Researcher: The target is an MBG domain-containing protein from Algoriphagus aestuariicola, possibly just one domain of it, and the binder is a nanobody.

Target sequence: EGNLEITERAIEVTADDQTKVYGEADPALTYQITSGSLAFSDAFTGALGRDAGEDVGNYAITQGTLALSSNYDLSFVEGNLEIT

Starting nanobody: QVQLQESGGGLVQAGGSLTLSCAVSGLTFSIVTMGWFRQAPGKEREFVAAILWNSGRTYYTDSVKGRFTISRDNAKNTVFLQMNSLKPEDTAVYYCAATSRPSTYSISDELAYDYWGQGTQVTVSS

Backbone model:
Amino acid sequence: EGNLEITERAIEVTADDQTKVYGEADPALTYQITSGSLAFSDAFTGALGRDAGEDVGNYAITQGTLALSSNYDLSFVEGNLEIT
Amino acid sequence: QVQLQESGGGLVQAGGSLTLSCAVSGLTFSIVTMGWFRQAPGKEREFVAAILWNSGRTYYTDSVKGRFTISRDNAKNTVFLQMNSLKPEDTAVYYCAATSRPSTYSISDELAYDYWGQGTQVTVSS
């Protein structure tokens, strides 16, 4: 008697860097799948976030609530929003 | 109308080097990702390298890591592929690809890219 073991599917998501001018609304926060892939018709839930603030400066673009099921080993690489 | 124009292909002996370039014209919105794919005779087109436009982060298929380098010139909307230590197995038509939209496909997947060049032949002789 043998076993089939199903292990987590690795996937890496990297946030795109963004810029905006002081006083403007945030651009849409976006990401790319930079390693691995989604299986079947699986999809992300949630959304990216970012560090708070509107002054001129740099703010991390964060994973926020972006998630996949426990079938995935999701790695996230933060991006940067520059306010100029 | 968006157009991608590859150049730099040709015939080179094994161990040699080539630099491919790809310029984007007719674009009315920002590039998000650019990449290179290749297709050898009788094979499916495969991912070679990609660059995230704003951050400059680079990604490569395993067989070219350490030999190929993708880079870009933001001002000219141009991506480059420096190919060193070329092998006969690198012989293929090389395509540049671009997208101006976020995608739920991997950057190594052809479906992540909206715009494609016509391709340039690279032939590596032994």
């Amino acid at each position: 008697e043998g076993n089939l073991e199903i292990t987590e599917r690795a996937i890496e998501v990297t946030a795109d860097d963004q810029t905006k001018v002081y006083g403007e609304a945030d651009p849409a926060l976006t990401y790319q799948i930079t390693s691995g892939s989604l299986a079947f018709s699986d999809a992300f839930t949630g959304a990216l976030g970012r560090d708070a603030g509107e002054d001129v400066g740099n703010y991390a673009i964060t994973q926020g609530t972006l998630a996949l099921s426990s079938n995935y080993d999701l790695s996230f690489v933060e991006g940067n929003l520059e306010i100029t | 109308q968006v157009q991608l124009q590859e150049s730099g292909g040709g015939l080179v002996q094994a161990g040699g080097s080539l630099t491919l370039s790809c310029a984007v014209s007719g674009l009315t919105f920002s590039i998000v990702t650019m990449g290179w794919f290749r297709q050898a005779p009788g094979k499916e087109r495969e991912f070679v390298a990609a660059i995230l436009w704003n951050s400059g982060r680079t990604y490569y298929t395993d067989s070219v890591k350490g030999r190929f380098t993708i880079s870009r010139d933001n001002a000219k909307n141009t991506v480059f592929l420096q190919m060193n230590s070329l092998k006969p197995e690198d012989t293929a038509v090389y395509y540049c690809a671009a997208t101006s939209r976020p995608s739920t496909y991997s950057i190594s997947d052809e479906l992540a890219y909206d715009y494609w060049g016509q391709g340039t032949q690279v032939t590596v002789s032994s």

Where does the nanobody sit?

Modeller: Mainly on the target strand carrying Q32, I33 and T34, with T14, D17 and T30 nearby. Its CDR2 and CDR3 loops make most of the starting contacts. Numbering is sequential along each chain, not by an antibody scheme. All structures and binding effects here are computed, not measured, and may be mistaken.

Researcher: In CDR3, binder I107 lies against target Q32 and T34 and forms a backbone-to-backbone hydrogen bond with I33. Would you expect I107M to destabilise the complex?

Modeller: Yes, it is likely destabilised by a large margin, and no reliable pose emerges. Isoleucine's branched side chain favours an extended backbone, so flexible methionine may support the strand pairing less well.

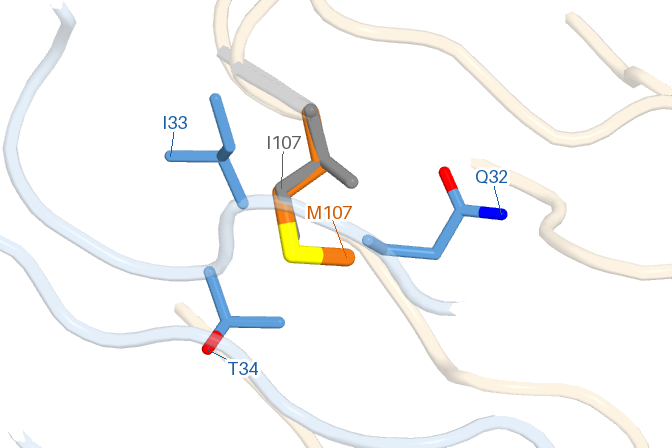
I107M beside target Q32, I33 and T34, with the old side chain gray, the new one orange and target residues blue. Here and below, any dashes link polar atoms that lie close in one sampled model; the text goes by what most predictions agree on, which may be fewer bonds.

Researcher: Binder L52 in CDR2 rests on target T14, Q32 and T34, while S103 in CDR3 only grazes Q32. What is the expected binding outcome of L52I/S103A?

Modeller: Probably greatly diminished binding, with no dependable pose. Moving the branch nearer the backbone could spoil leucine's fit, but either substitution may be responsible.

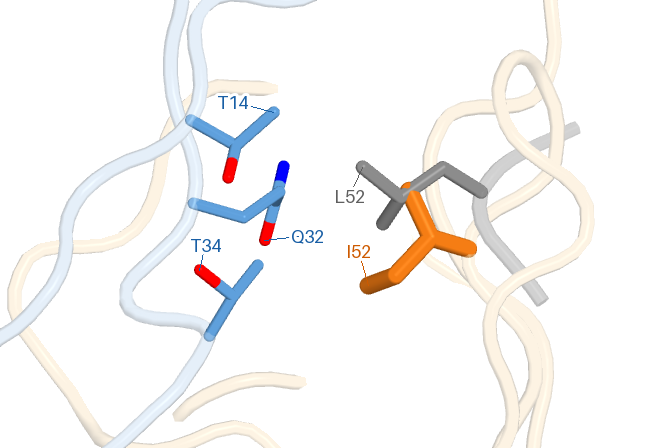
L52I with target T14, Q32 and T34.

Researcher: Binder Y59 in CDR2 leans on target T34. Predict the outcome of Y59L/S103N, which also replaces that serine near Q32.

Modeller: Complex formation is predicted to be disfavoured, and the pose is uncertain. Leucine lacks the broad ring that covers T34, though this step cannot separate that loss from the effect of asparagine.

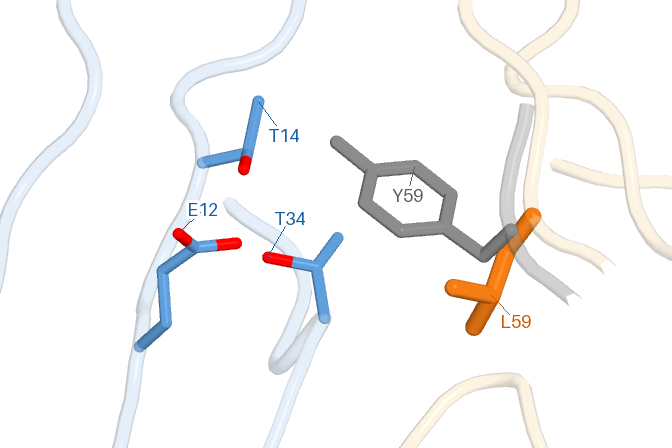
Y59L with target E12, T14 and T34.

Researcher: Binder N54 in CDR2 contacts target D17 and hydrogen-bonds to its backbone. With S103 again at the fringe of Q32, is N54H/S103Q likely to strengthen binding?

Modeller: No, it probably weakens it. H54 still meets D17 but loses the hydrogen bond, Q103 only brushes Q32 and I33, and binder I107 loses its packing against Q32. Asparagine's amide may suit that backbone better than a ring, though both substitutions could contribute.

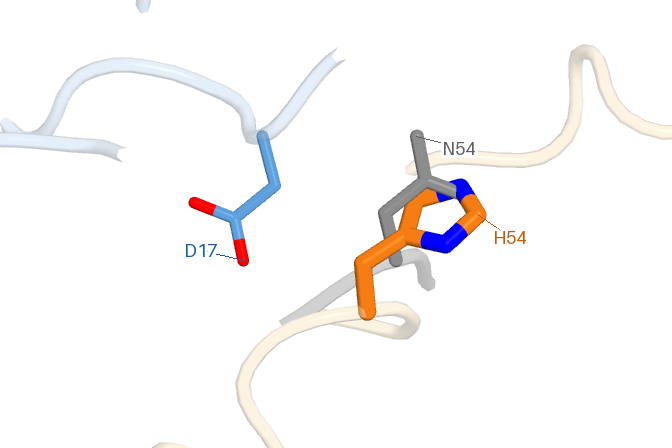
N54H with target D17.

Researcher: Binder S103 skims target Q32, and S106, also in CDR3, skims I33 and G36. Would you expect S103Y/S106M to destabilise the complex?

Modeller: Yes, it is likely much less stable, with no convincing pose. Both side chains grow considerably, so one or both may crowd the loop where it meets the target strand.

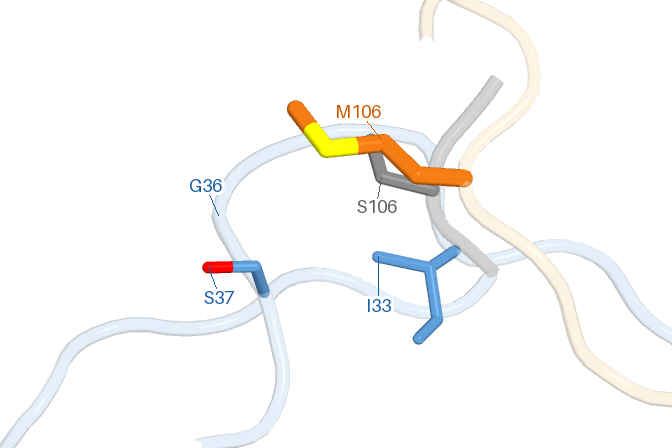
S106M with target I33, G36 and S37.

Researcher: Binder V32 in CDR1 lightly touches target D16 and Q32, while T99 in CDR3 has no consistent target contact. What is the expected binding outcome of V32L/T99A?

Modeller: Probably improved binding, making this the best design so far. L32 adds a faint touch on T30, and A99 still has no stable contact. The contacts explain little; the pair may help the loops settle, and neither can be credited alone.

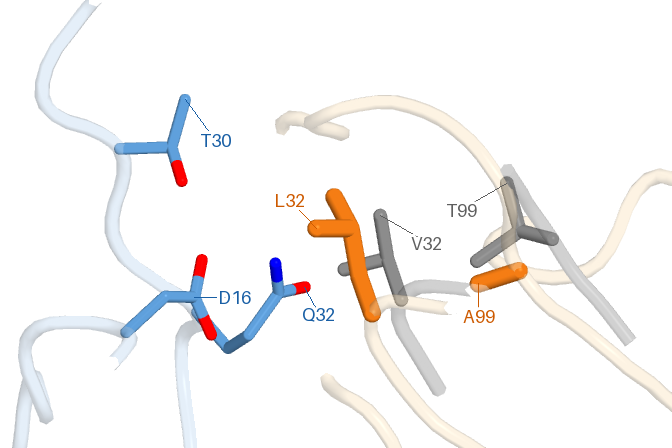
V32L/T99A with target D16, T30 and Q32.

Researcher: On that new background, binder Y59 still lies on target T34. Predict the outcome of Y59L by itself.

Modeller: Complex formation is predicted to be disfavoured. L59 hardly reaches T34, and binder L52 loses its contact there too, although binder T104 gains one with target L38. This isolates position 59 and suggests that the ring both covers T34 and helps keep L52 against it.

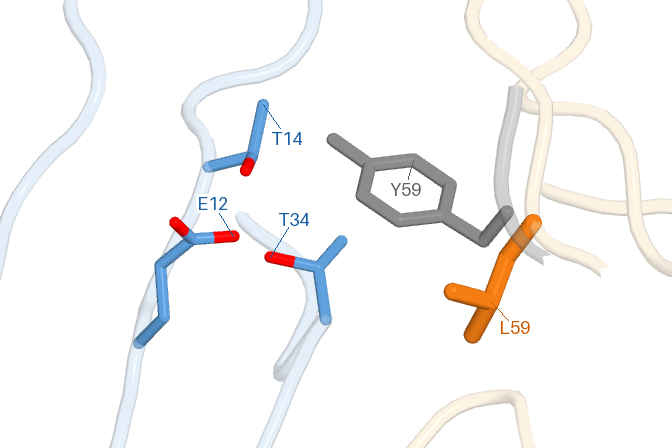
Y59L with target E12, T14 and T34.

Researcher: In the best design so far, binder S106 sits against target I33 and hydrogen-bonds to its backbone. Is S106R likely to strengthen binding?

Modeller: No, it probably weakens it sharply, leaving no trustworthy pose. Arginine removes the short hydroxyl and puts a long, charged chain where there may be little room.

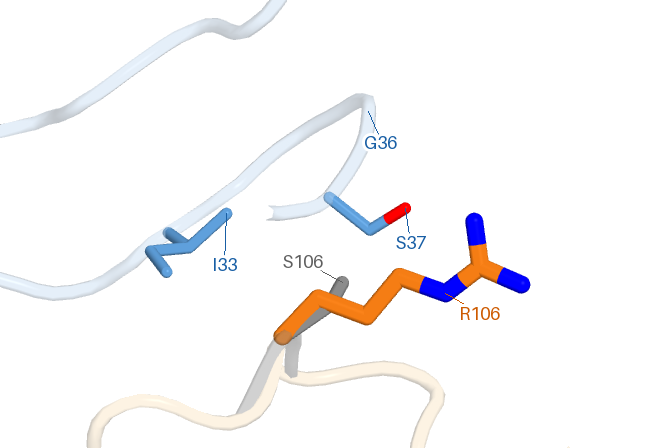
S106R with target I33, G36 and S37.

Researcher: Binder T33 in CDR1 makes only glancing contact with target Q32. Would you expect T33S to destabilise the complex?

Modeller: No, the complex is likely stabilised, and this becomes the best design so far. S33 hydrogen-bonds to target Q32, as does the backbone of binder L32. Removing threonine's methyl plausibly lets the hydroxyl and the neighbouring backbone approach the glutamine.

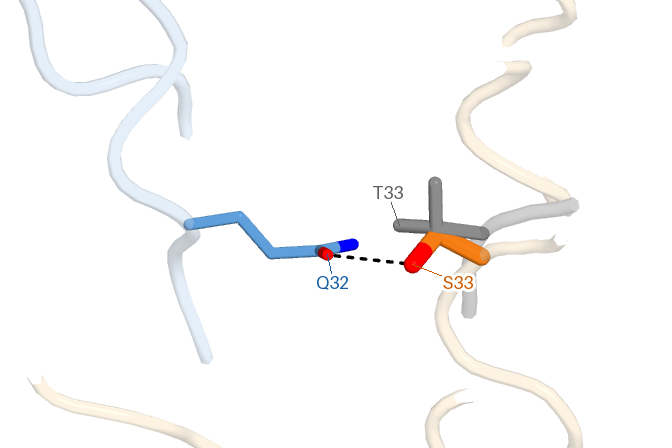
T33S with target Q32.

Researcher: In CDR3, binder P102 rests on target T30, and T104 brushes I33 and L38. What is the expected binding outcome of P102E/T104G?

Modeller: Probably improved binding, so both are carried forward in the best design so far. E102 lies against T30 and Y31 and hydrogen-bonds to the Y31 backbone. G104 keeps the light contacts, and binder S55 now meets target D17. Glutamate offers reach and hydrogen-bonding groups that proline lacks, while glycine may let the loop adjust, but their shares are unknown.

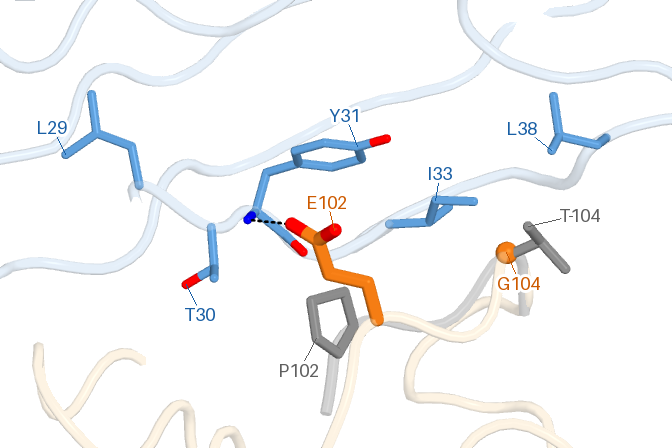
P102E/T104G with target L29, T30, Y31, I33 and L38.

Researcher: Binder S33 hydrogen-bonds to target Q32, and Y59 covers T34. Predict the outcome of S33D/Y59S.

Modeller: Complex formation is predicted to be strongly disfavoured, with no credible pose. Aspartate brings negative charge near target D16, and serine removes the ring from T34. Either could be costly.

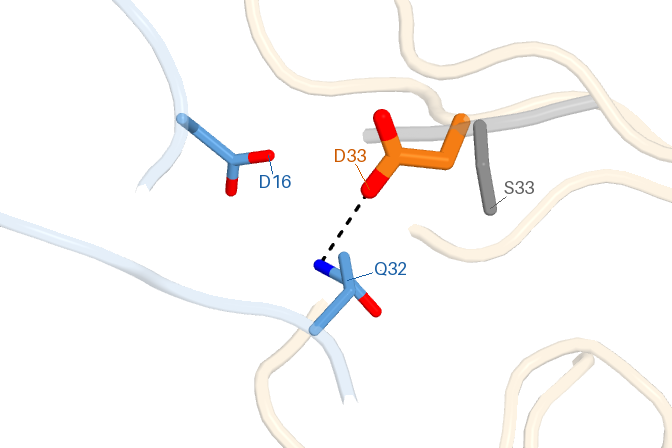
S33D with target D16 and Q32.

Researcher: Binder L52 spans target T14, Q32 and T34, while G104 just skirts I33 and L38. Is L52D/G104S likely to strengthen binding?

Modeller: No, it probably weakens it greatly, and the pose is unresolved. Burying a carboxylate in place of leucine is usually expensive, although losing glycine's backbone freedom could also matter.

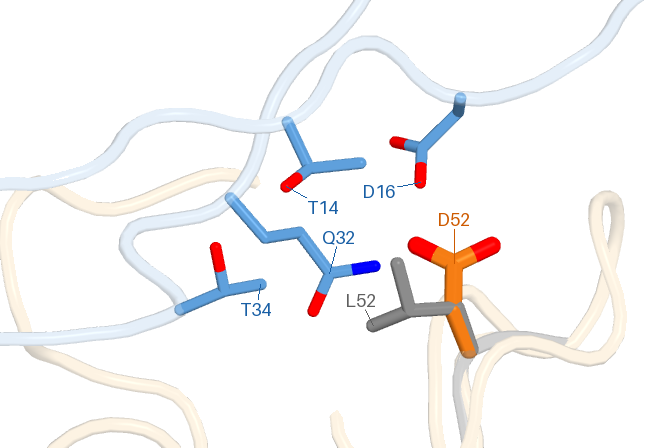
L52D, with the variant laid onto the earlier design's pose, beside target T14, D16, Q32 and T34.

Researcher: Take binder S33 alone, with its hydrogen bond to target Q32. Would you expect S33N to destabilise the complex?

Modeller: Yes, it is likely destabilised severely. N33 only grazes Q32, the backbone hydrogen bond from binder L32 disappears, and S55 loses its packing on target D17. Polarity alone seems insufficient: like threonine, asparagine is probably too bulky for the close approach serine allows.

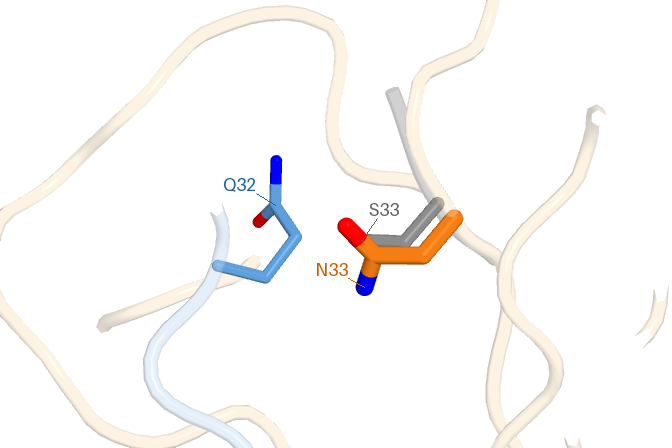
S33N with target Q32.

Researcher: Binder L52 and Y59 both contact target T34, with L52 also on T14 and Q32. What is the expected binding outcome of L52I/Y59D?

Modeller: Probably far weaker binding, without a reliable pose. This reshapes one packing residue and swaps the other for an acid near target E12. Isoleucine has appeared only alongside other substitutions, so its own cost is unclear.

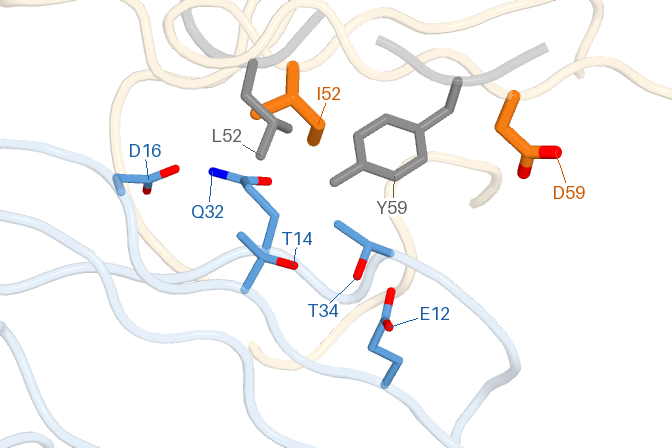
L52I/Y59D with target E12, T14, D16, Q32 and T34.

Researcher: Binder L32 hydrogen-bonds to target Q32 through its backbone, and S33 bonds to the same residue. Predict the outcome of L32V/S33Q.

Modeller: Complex formation is predicted to be heavily disfavoured. Both hydrogen bonds give way to faint contact, and binder I107 no longer packs against Q32. That fits a size limit at binder position 33, but the return to valine may contribute.

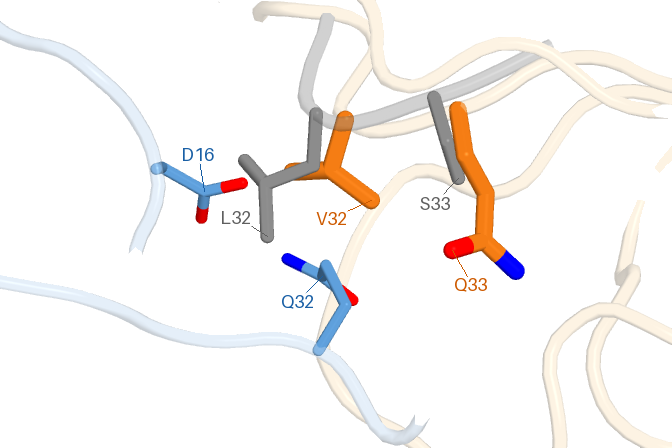
L32V/S33Q with target D16 and Q32.

Researcher: In the best design so far, binder S106 now only brushes target I33 and G36. Is S106R likely to strengthen binding here?

Modeller: No, it probably weakens it drastically, again without a dependable pose. Since serine's hydrogen bond is absent this time, arginine's bulk or charge seems the better explanation for both results.

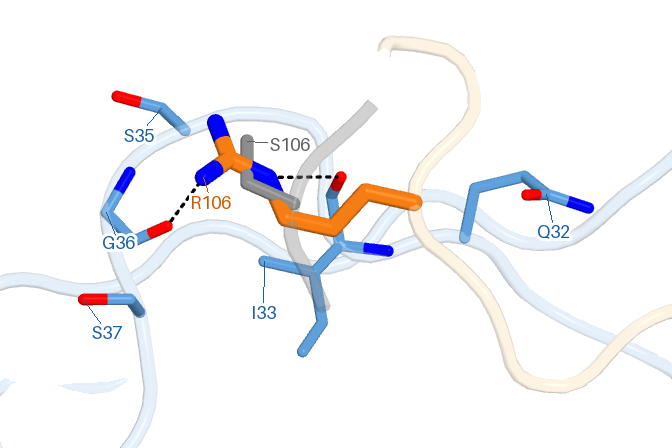
S106R with target Q32, I33, S35, G36 and S37.

Researcher: Binder S55 in CDR2 sits against target D17. Would you expect S55T to destabilise the complex?

Modeller: Yes, it is likely destabilised substantially. T55 still contacts D17, so the contacts do not explain the drop. The added branch might strain the CDR2 turn.

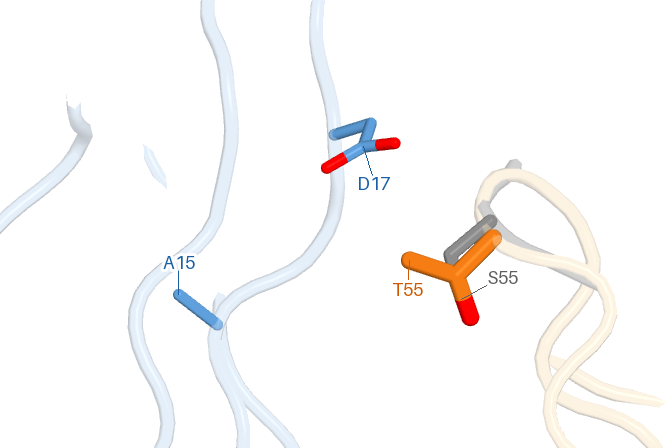
S55T with target A15 and D17.

Researcher: Binder S55 meets target D17, while E102 contacts T30 and Y31 and bonds to the Y31 backbone. What is the expected binding outcome of S55G/E102H?

Modeller: Probably much diminished binding, with no clear pose. Glycine removes the side chain facing D17, and histidine may not reproduce glutamate's hydrogen bond, but their effects cannot be separated.

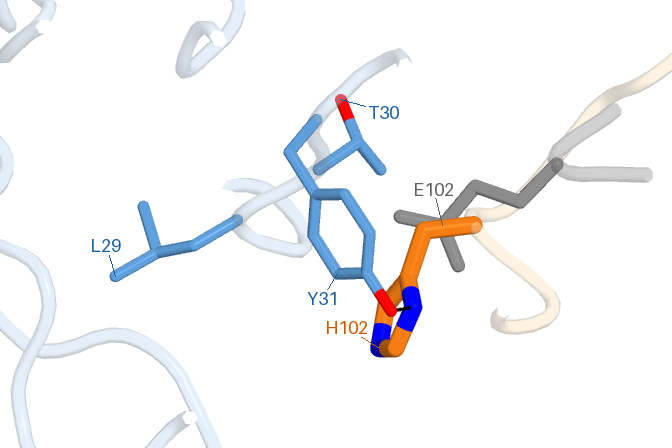
E102H with target L29, T30 and Y31.

Researcher: Which design is best overall?

Modeller: The one carrying V32L/T33S/T99A/P102E/T104G. It is predicted to bind far better than the start, and its interface is modelled with confidence.

Final nanobody: QVQLQESGGGLVQAGGSLTLSCAVSGLTFSILSMGWFRQAPGKEREFVAAILWNSGRTYYTDSVKGRFTISRDNAKNTVFLQMNSLKPEDTAVYYCAAASRESGYSISDELAYDYWGQGTQVTVSS

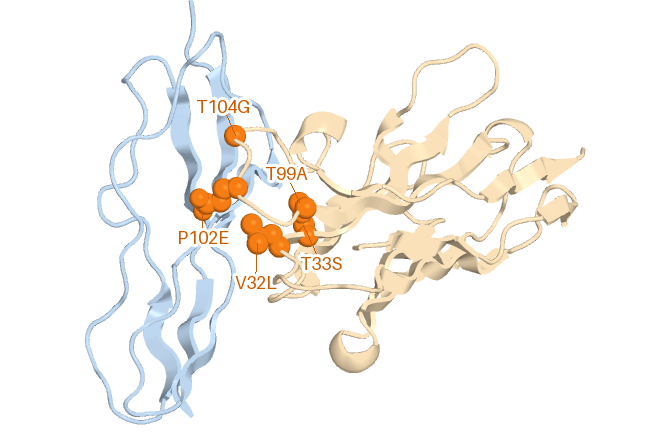
The whole final complex, with the target pale blue, the binder pale orange and side chains that differ from the start as orange spheres.

Researcher: What does this target want from a binder?

Modeller: The predictions favour a close fit along the target strand from T30 to T34. Target Q32 takes hydrogen bonds from a small serine at binder position 33 and from the backbone of L32. Branched, hydrophobic I107 pairs with the target I33 backbone, while binder L52 and aromatic Y59 cover T34. At the edges, the small polar binder residues N54 and S55 meet D17, and E102, introduced together with G104, reaches the Y31 backbone.

They disfavour side chains larger than serine at binder position 33, threonine at 55, leucine at 59, arginine at 106 and methionine at 107. Acids at 33, 52 or 59 and replacements of N54, E102 or S103 also look unpromising, though that evidence comes only from paired substitutions.